# Designing a nanobody against a thioredoxin-like fold protein: an annotated walk-through

The target, a thioredoxin-like fold domain-containing protein from unclassified Chloroflexota: MLDIKVLGTGCAGCLKMEQTVLEALEALGVRDAKVELVTEERMIEYGLLGDRAPGLLINGKLAWAGSVPTKRQVMDWLKQALVATVA

The starting binder, a nanobody (VHH): QVQLQESGGGLVQAGGSLRLSCAVSGSVSGIIYLDWYRQAPGKQRELVASLNDRGNTNYADSVKGRFTITRDNAKNTVYLQMNSLKPEDTAVYYCHALKALSEDGFRAALYWGQGTQVTVSS

A model of the two together, with the target as the first chain:
């Protein structure tokens, strides 16, 4: 199961990041991912100051921060994470 | 609209090699991912190798360095070369395709092959 954290909740890019993640999961046919929204104040828990929003953490690993990536880039990162979560 | 047919499975001794083939036919334009999944008895189906339309590959950690996914565009065939096979590689292997139905890829169709059995004896 993918564990996804969208880092940041209070910016337009933050909303775009969340939507992009959800659309990418749907296109990939992933139905059991956990998606958590992390407020800017809590980003320090993952080693980032809140001005690095929007951020994307996948299975505990920072995939991107500071801008909104393309939809295809998110799909590629999620595909990479799907292979890495095989036990 | 896309048909996937796996072949090349069988029984092999541990340490051996096997090459799986997946013939891809039908309306093949727009495929952006070609993948191999596997499912062992009593386990969930898992992604083991993925090839995107830009030539990038991704592998599960359990097979990295041992398995290689390749594509022959002239034959519309995807291969999985499996080297240094272990008993834990025993599974039904499935070919899978994601075809984009929109330019950005978010409308998609998913296609599965019927599977081919790989059995690795100790």
């Amino acid at each position: 199961m993918l564990d996804i954290k969208v880092l940041g909740t209070g910016c337009a890019g933050c909303l775009k990041m969340e939507q992009t993640v959800l659309e990418a999961l749907e296109a990939l046919g992933v139905r059991d991912a956990k998606v958590e929204l992390v407020t800017e104040e809590r980003m320090i828990e993952y080693g980032l100051l809140g001005d690095r929003a929007p951020g994307l953490l996948i299975n505990g690993k920072l995939a991107w921060a500071g801008s909104v990536p393309t939809k295809r880039q998110v799909m590629d990162w999620l595909k990479q994470a799907l292979v890495a979560t095989v036990a | 609209q896309v048909q996937l047919q796996e072949s090349g499975g069988g029984l092999v001794q541990a340490g051996g090699s096997l090459r799986l083939s997946c013939a891809v036919s039908g309306s093949v334009s727009g495929i952006i991912y070609l993948d191999w999944y596997r499912q062992a008895p009593g386990k969930q189906r898992e992604l083991v190798a993925s090839l995107n339309d830009r030539g990038n590959t991704n592998y599960a950690d359990s097979v990295k360095g041992r398995f290689t996914i390749t594509r022959d565009n002239a034959k519309n065939t995807v291969y999985l070369q499996m080297n240094s096979l272990k008993p834990e590689d025993t599974a039904v292997y499935y070919c899978h395709a994601l075809k984009a139905l929109s330019e950005d890829g978010f409308r998609a169709a998913l296609y599965w092959g019927q599977g081919t059995q790989v059995t690795v004896s100790s």

Both chains are numbered sequentially, so the nanobody numbers do not follow an antibody scheme. All structures and outcomes here are computed: a structure prediction model scored each interface, and no assay was run.

In the starting model, the nanobody sat on a target surface built largely from one helix, with Lys71, Arg72, Met75, Asp76, Lys79 and Gln80 facing the binder, and Leu28 nearby. This surface mixes positive charge with greasy patches. Binder Asp35 (CDR1) formed a salt bridge with target Lys79, and binder Asp53 (CDR2) formed one with target Arg72. Binder Tyr33 (CDR1) packed on Leu28, Met75 and Lys79 while its side chain hydrogen-bonded to Asp76. From CDR3, Leu98 and Phe106 added hydrophobic contact.

Each variant below is compared with the baseline, meaning the best design so far.

## 1. Leu98Ile + Gly105Asp + Ala108Phe

This CDR3 variant is predicted to be deleterious, so the starting design remained the baseline. Before the change, Leu98 packed on target Leu28 and Met75, while Gly105 and Ala108 made only marginal contact near Ala27. The model could not place the variant with confidence, so its new contacts are unknown. The old ones do not explain the result, and none of the three substitutions can be singled out.

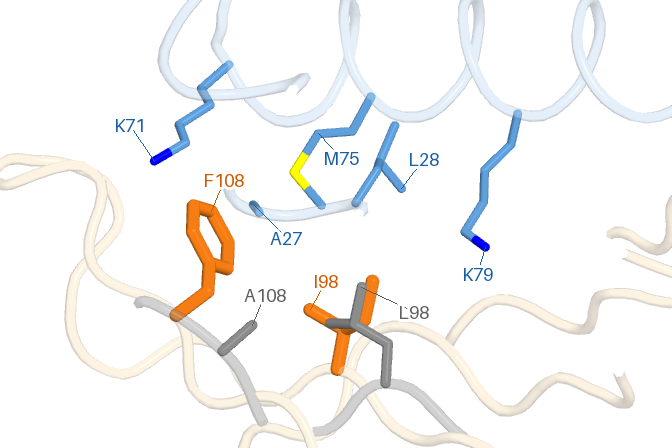
Leu98Ile and Ala108Phe near target Ala27, Leu28, Lys71, Met75 and Lys79, with old side chains in gray, new ones in orange and target residues in blue. Here and below, any dashes link polar atoms that lie close in one sampled model; a bond that most other predictions lack is treated as absent in the text.

## 2. Ser50Trp + Asn58Ser + Gly105Asp

The modelled interaction gets much stronger, and all three substitutions were carried into a new baseline. In CDR2, Ser50 had packed only on target Lys79. Trp50 covered Lys79, Gln80 and Val83, and its side chain hydrogen-bonded to the backbone of Lys79. Ser58 touched Gln80 and Val83 more lightly than Asn58 had touched Gln80, and Asp105 lay at the edge of Lys71. Unchanged Asn52 gained a hydrogen bond to Asp76. The broad aromatic surface of tryptophan probably contributed, though the three changes were not separated.

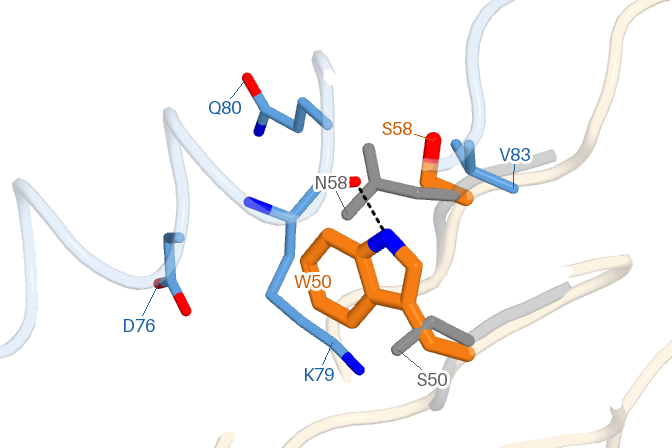
Ser50Trp and Asn58Ser beside target Asp76, Lys79, Gln80 and Val83.

## 3. Ile32Pro + Asp53Leu + Ala108Leu

This variant is expected to hurt binding badly, and the baseline stood. Ile32 (CDR1) had packed on target Arg72, Asp53 (CDR2) had formed a salt bridge with that same arginine, and Ala108 (CDR3) had packed on Ala27. No reliable placement emerged for the variant. One likely factor is that leucine has no charge with which to answer Arg72, but the other two changes may matter as well.

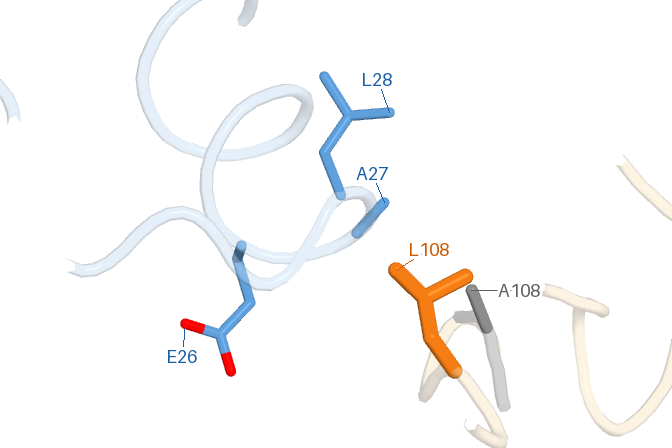
Ala108Leu, laid onto the earlier design's pose, near target Glu26, Ala27 and Leu28.

## 4. Trp50Ser + Ser58Arg + Phe106Tyr

The combination is predicted to destabilize the complex strongly, so none of it was kept. Trp50 had covered Lys79, Gln80 and Val83, Ser58 had sat lightly against the last two, and Phe106 (CDR3) had packed on Ala27, Lys71, Arg72 and Met75. The variant's own contacts could not be read with confidence. Returning position 50 to a small serine would be expected to give up aromatic surface, but the share owed to each change is unresolved.

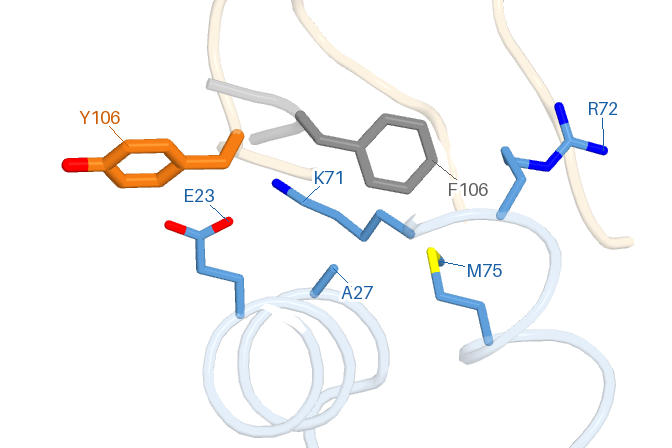
Phe106Tyr, laid onto the earlier design's pose, with target Glu23, Ala27, Lys71, Arg72 and Met75.

## 5. Asn52Gln + Phe106Asn + Leu110Trp

A large loss is predicted here too, and the baseline was unchanged. Asn52 (CDR2) had hydrogen-bonded to target Asp76, Phe106 had packed across Ala27, Lys71, Arg72 and Met75, and Leu110 (CDR3) had brushed Ala27, Leu28 and Gly29. The model was unsure where the variant sits. Replacing phenylalanine with small, polar asparagine plausibly cost hydrophobic packing, although the trial does not isolate it.

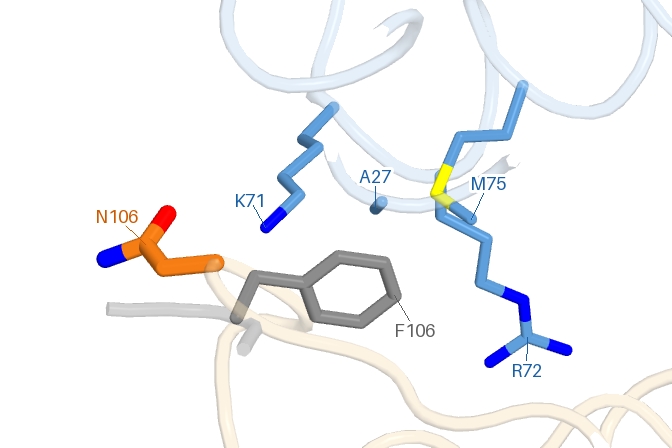
Phe106Asn near target Ala27, Lys71, Arg72 and Met75.

## 6. Ser58Leu + Leu98Phe + Phe106Arg

The variant is predicted to be highly damaging, and the baseline carried on. Ser58 had made slight contact with Gln80 and Val83, Leu98 had packed on Leu28 and Met75, and Phe106 had rested on a surface that includes Lys71 and Arg72. No trustworthy pose was available afterward. Arginine puts positive charge where an aromatic ring had been, beside two positive target residues, which may be part of the problem.

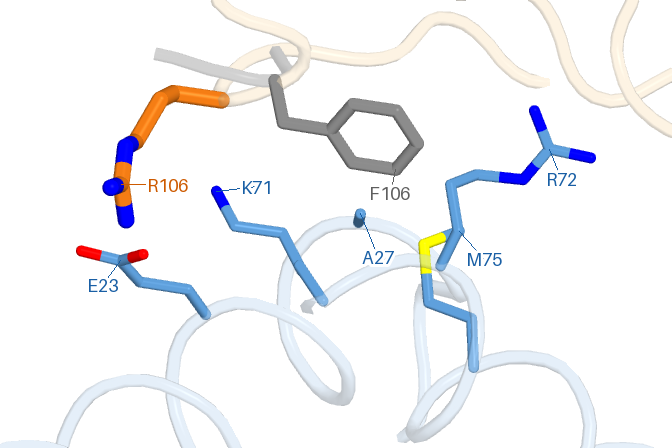
Phe106Arg, laid onto the earlier design's pose, facing target Glu23, Ala27, Lys71, Arg72 and Met75.

## 7. Ile32Leu + Asp35Thr + Asn52Val

The modelled interaction gets far weaker, leaving the baseline in place. Ile32 had packed on target Arg72, Asp35 had held a salt bridge with Lys79, and Asn52 had hydrogen-bonded to Asp76. The variant's position was too uncertain to show what replaced them. Threonine is uncharged and cannot form the salt bridge to Lys79, and that may have contributed.

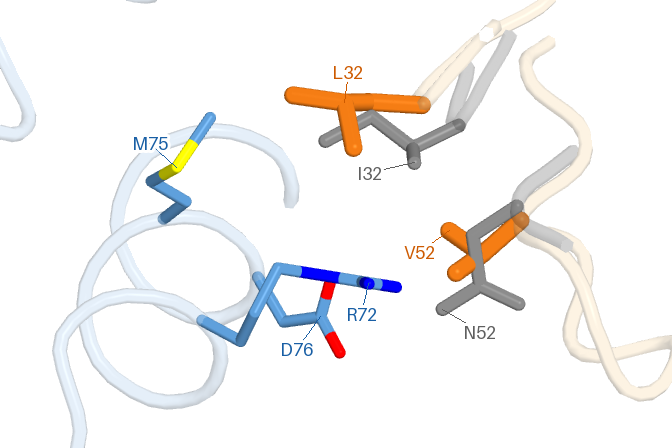
Ile32Leu and Asn52Val, laid onto the earlier design's pose, near target Arg72, Met75 and Asp76.

## 8. Ile32Gln + Trp50Glu + Asp105Gln

This set is expected to hurt severely, and it was dropped. Ile32 had packed on Arg72, Trp50 had lain over Lys79, Gln80 and Val83, and Asp105 had grazed Lys71. The new arrangement was not predicted with confidence. Glutamate could in principle attract Lys79, but it lacks the aromatic surface of tryptophan, a plausible though unisolated cause.

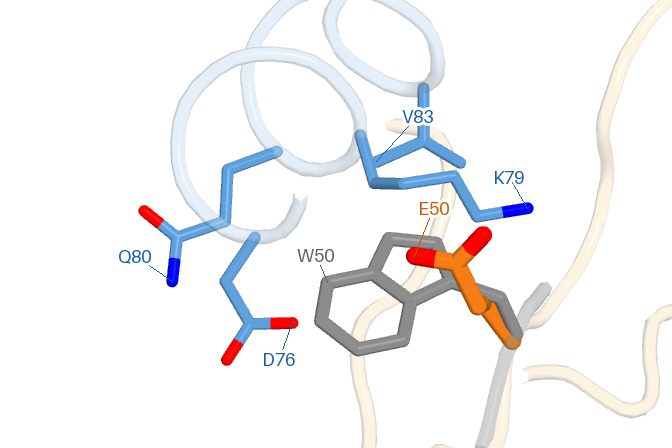
Trp50Glu, laid onto the earlier design's pose, by target Asp76, Lys79, Gln80 and Val83.

## 9. Leu98Ile + Asp105Glu + Phe106Arg

A strongly deleterious effect is predicted, so the baseline held. This time the new contacts could be read. Ile98 still packed on Leu28 and Met75. Glu105 formed a salt bridge with Arg72, and its backbone hydrogen-bonded to Lys71. Arg106 paired with Glu23 but lay close to the like charge of Lys16, and the packing of Phe106 on Ala27, Lys71, Arg72 and Met75 was gone. The likeliest reading is that the new polar contacts did not repay that lost hydrophobic packing.

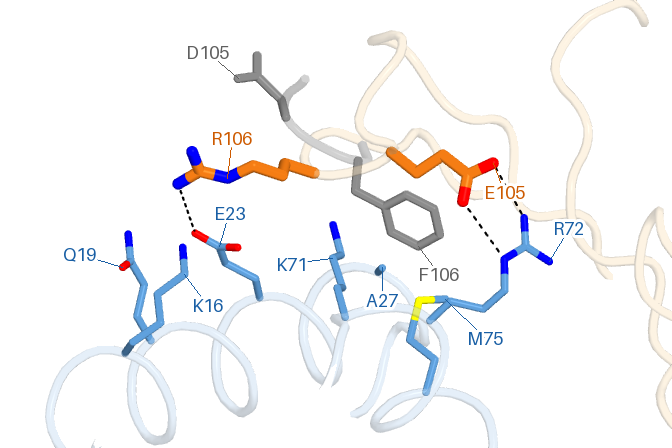
Phe106Arg and Asp105Glu among target Lys16, Gln19, Glu23, Ala27, Lys71, Arg72 and Met75.

## 10. Tyr33Val + Trp50Gln + Asn52His

The variant is predicted to destabilize the complex by a wide margin, and the baseline stayed. Tyr33 had packed on Leu28, Met75 and Lys79 while hydrogen-bonding to both the side chain and backbone of Asp76. Trp50 had covered Lys79, Gln80 and Val83, and Asn52 had also bonded to Asp76. The variant could not be placed reliably. Two aromatic side chains were removed at once, a probable but undivided cost.

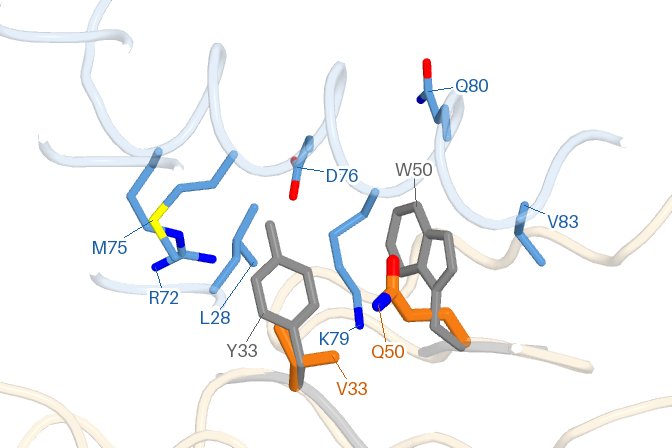
Trp50Gln and Tyr33Val, laid onto the earlier design's pose, with target Leu28, Arg72, Met75, Asp76, Lys79, Gln80 and Val83.

## 11. Tyr33Lys + Asp53Leu + Tyr59His

These substitutions are predicted to be severely damaging, and none went forward. Tyr33 had combined packing with hydrogen bonds to Asp76, Asp53 had paired with Arg72, and Tyr59 (CDR2) had lightly touched Val83. Contacts in the variant remained unclear. Adding a positive charge at 33 and removing a negative one at 53 fits poorly with a surface carrying Arg72 and Lys79, which may explain some of the loss.

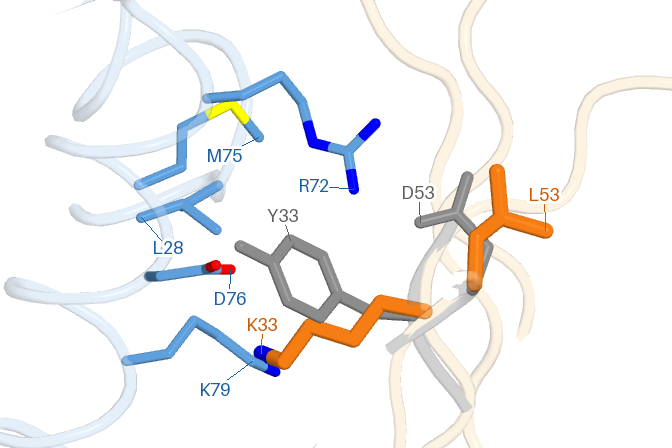
Tyr33Lys and Asp53Leu, laid onto the earlier design's pose, near target Leu28, Arg72, Met75, Asp76 and Lys79.

## 12. Tyr33His + Asp53Asn + Asn56Leu

The modelled interaction weakens greatly, and the baseline persisted. The same Tyr33 and Asp53 contacts were at stake, along with a faint touch from Asn56 (CDR2) to Asp76. Again, the model offered no dependable view of the variant. Asparagine is close to aspartate in size but has no negative charge for Arg72, so lost charge pairing is one candidate cause among three changes.

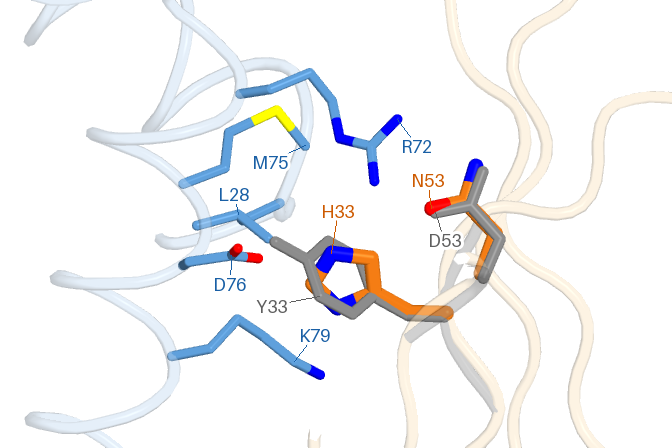
Tyr33His and Asp53Asn, laid onto the earlier design's pose, near target Leu28, Arg72, Met75, Asp76 and Lys79.

## 13. Leu34Met + Asn56Thr + Leu98Ile

This variant is predicted to be beneficial, and all three substitutions joined the baseline. The contacts do not readily say why. Position 34 (CDR1) had no steady target contact before or after, Thr56 lost the faint touch on Asp76, and Ile98 kept Leu28 but no longer packed on Met75. Unchanged Ser58 gained a hydrogen bond to Gln80, a small gain that may not account for the whole improvement.

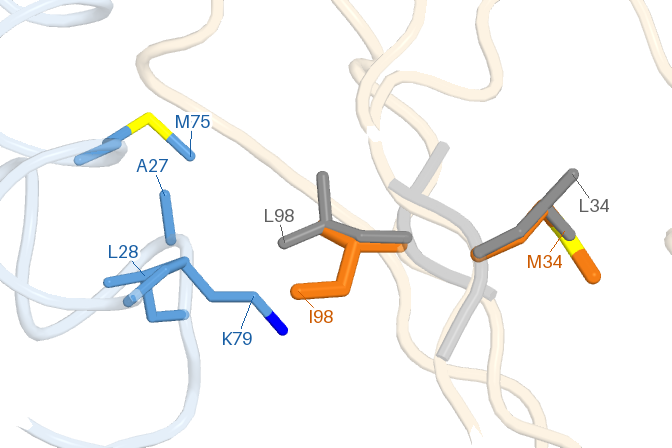
Leu98Ile and Leu34Met near target Ala27, Leu28, Met75 and Lys79.

## 14. Ser102Asp + Ala108Phe + Leu110Met

The CDR3 trio is expected to help, and it became part of the baseline. Ala108 had packed on Ala27 alone, whereas Phe108 reached Ala27, Lys71 and Met75. Met110 packed on Leu28 and Gly29, which Leu110 had only skimmed. Asp102 made no steady contact. Elsewhere, the backbone of Asp105 gained a hydrogen bond to Lys71 and Asp61 packed on Thr85, while Phe106 lost packing on Glu23 and Lys71. Greater hydrophobic contact from 108 and 110 is a reasonable explanation, with their shares unknown.

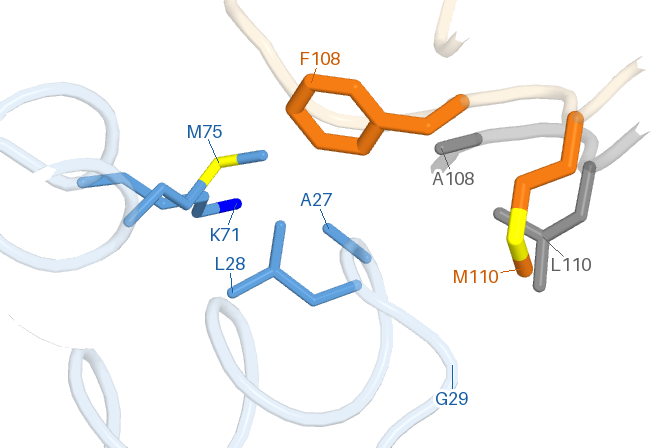
Ala108Phe and Leu110Met against target Ala27, Leu28, Gly29, Lys71 and Met75.

## 15. Trp50Ser + Asp102Glu + Phe108Ala

A large loss is predicted, so the baseline was retained. Ser50 packed only on Lys79, without tryptophan's reach to Gln80 and Val83, and Ala108 kept only Ala27. Position 102 still made no steady contact. The salt bridge between Asp105 and Arg72 also disappeared, while Ile32 gained Met75 and Ser58 gained Val83. Losing two large aromatic side chains probably outweighed those gains.

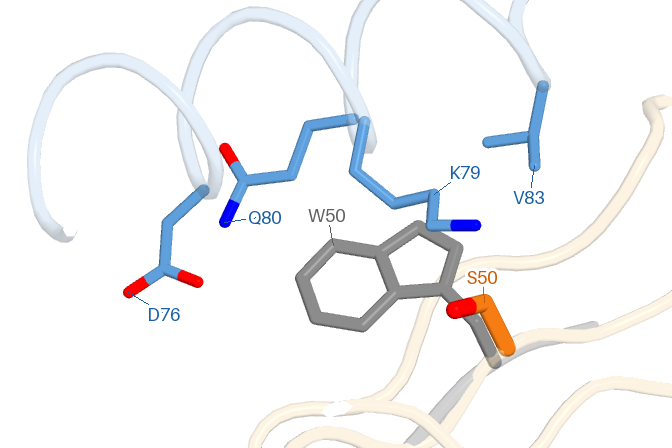
Trp50Ser beside target Asp76, Lys79, Gln80 and Val83.

## 16. Tyr33Trp + Asp53Ser + Ser58Arg

The variant is predicted to be strongly deleterious, and the baseline was left as it was. Tyr33 had packed on Leu28, Met75, Asp76 and Lys79 and hydrogen-bonded to Asp76, Asp53 had paired with Arg72, and Ser58 had lightly touched Gln80 and Val83. The variant's pose was not settled. Tryptophan keeps an aromatic surface at 33, so lost aromaticity there is not the answer; serine's lack of charge at 53 may be part of it.

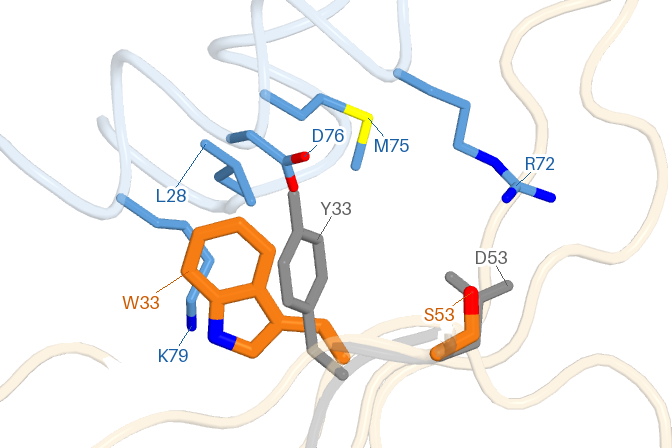
Tyr33Trp and Asp53Ser, laid onto the earlier design's pose, near target Leu28, Arg72, Met75, Asp76 and Lys79.

## The final design

The best design overall was the variant from section 14, predicted to be far better than the start. It carries Leu34Met, Ser50Trp, Asn56Thr, Asn58Ser, Leu98Ile, Ser102Asp, Gly105Asp, Ala108Phe and Leu110Met.

The final binder sequence: QVQLQESGGGLVQAGGSLRLSCAVSGSVSGIIYMDWYRQAPGKQRELVAWLNDRGTTSYADSVKGRFTITRDNAKNTVYLQMNSLKPEDTAVYYCHAIKALDEDDFRFAMYWGQGTQVTVSS

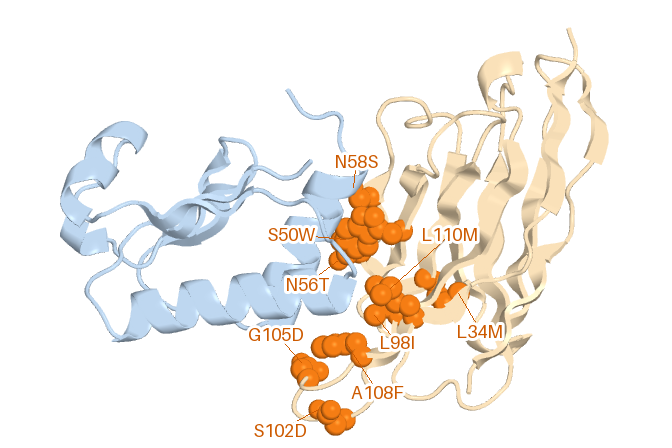
The whole final complex, with the target in pale blue, the binder in pale orange and the side chains that differ from the start as orange spheres.

## What this target wants from a binder

The predictions favor a binder that matches the target's mixed surface. Toward Arg72 and Lys79, they favor negative charge: Asp53 and Asp35 held salt bridges there, and every variant that replaced either one fared far worse, always alongside other changes. Asp105 also paired with Arg72 in the final model. Glutamate could form that pair too, but only in a losing combination.

Toward Lys79, Gln80 and Val83, a broad aromatic at position 50 is favored; serine, glutamine and glutamate there all appeared in much weaker variants. Tyr33 is best left alone, since valine, lysine, histidine and tryptophan all came with large losses. Asn52, which bonds to Asp76, and Ile32, which packs on Arg72, also had no successful replacement.

Near Ala27, Leu28 and Met75, hydrophobic side chains suit CDR3. Phe108 and Met110 arrived in a favorable set, yet Ala108Phe had also been part of a losing one, so context matters. Position 98 accepted isoleucine in one combination but not in two others. Replacing Phe106 never helped, although its own packing had thinned by the final design.

What to avoid, on this evidence, is trading away the aspartates or the large aromatics, or placing arginine at 58 or 106. Because substitutions were always tested in threes, these remain predicted tendencies, not proven single-residue effects.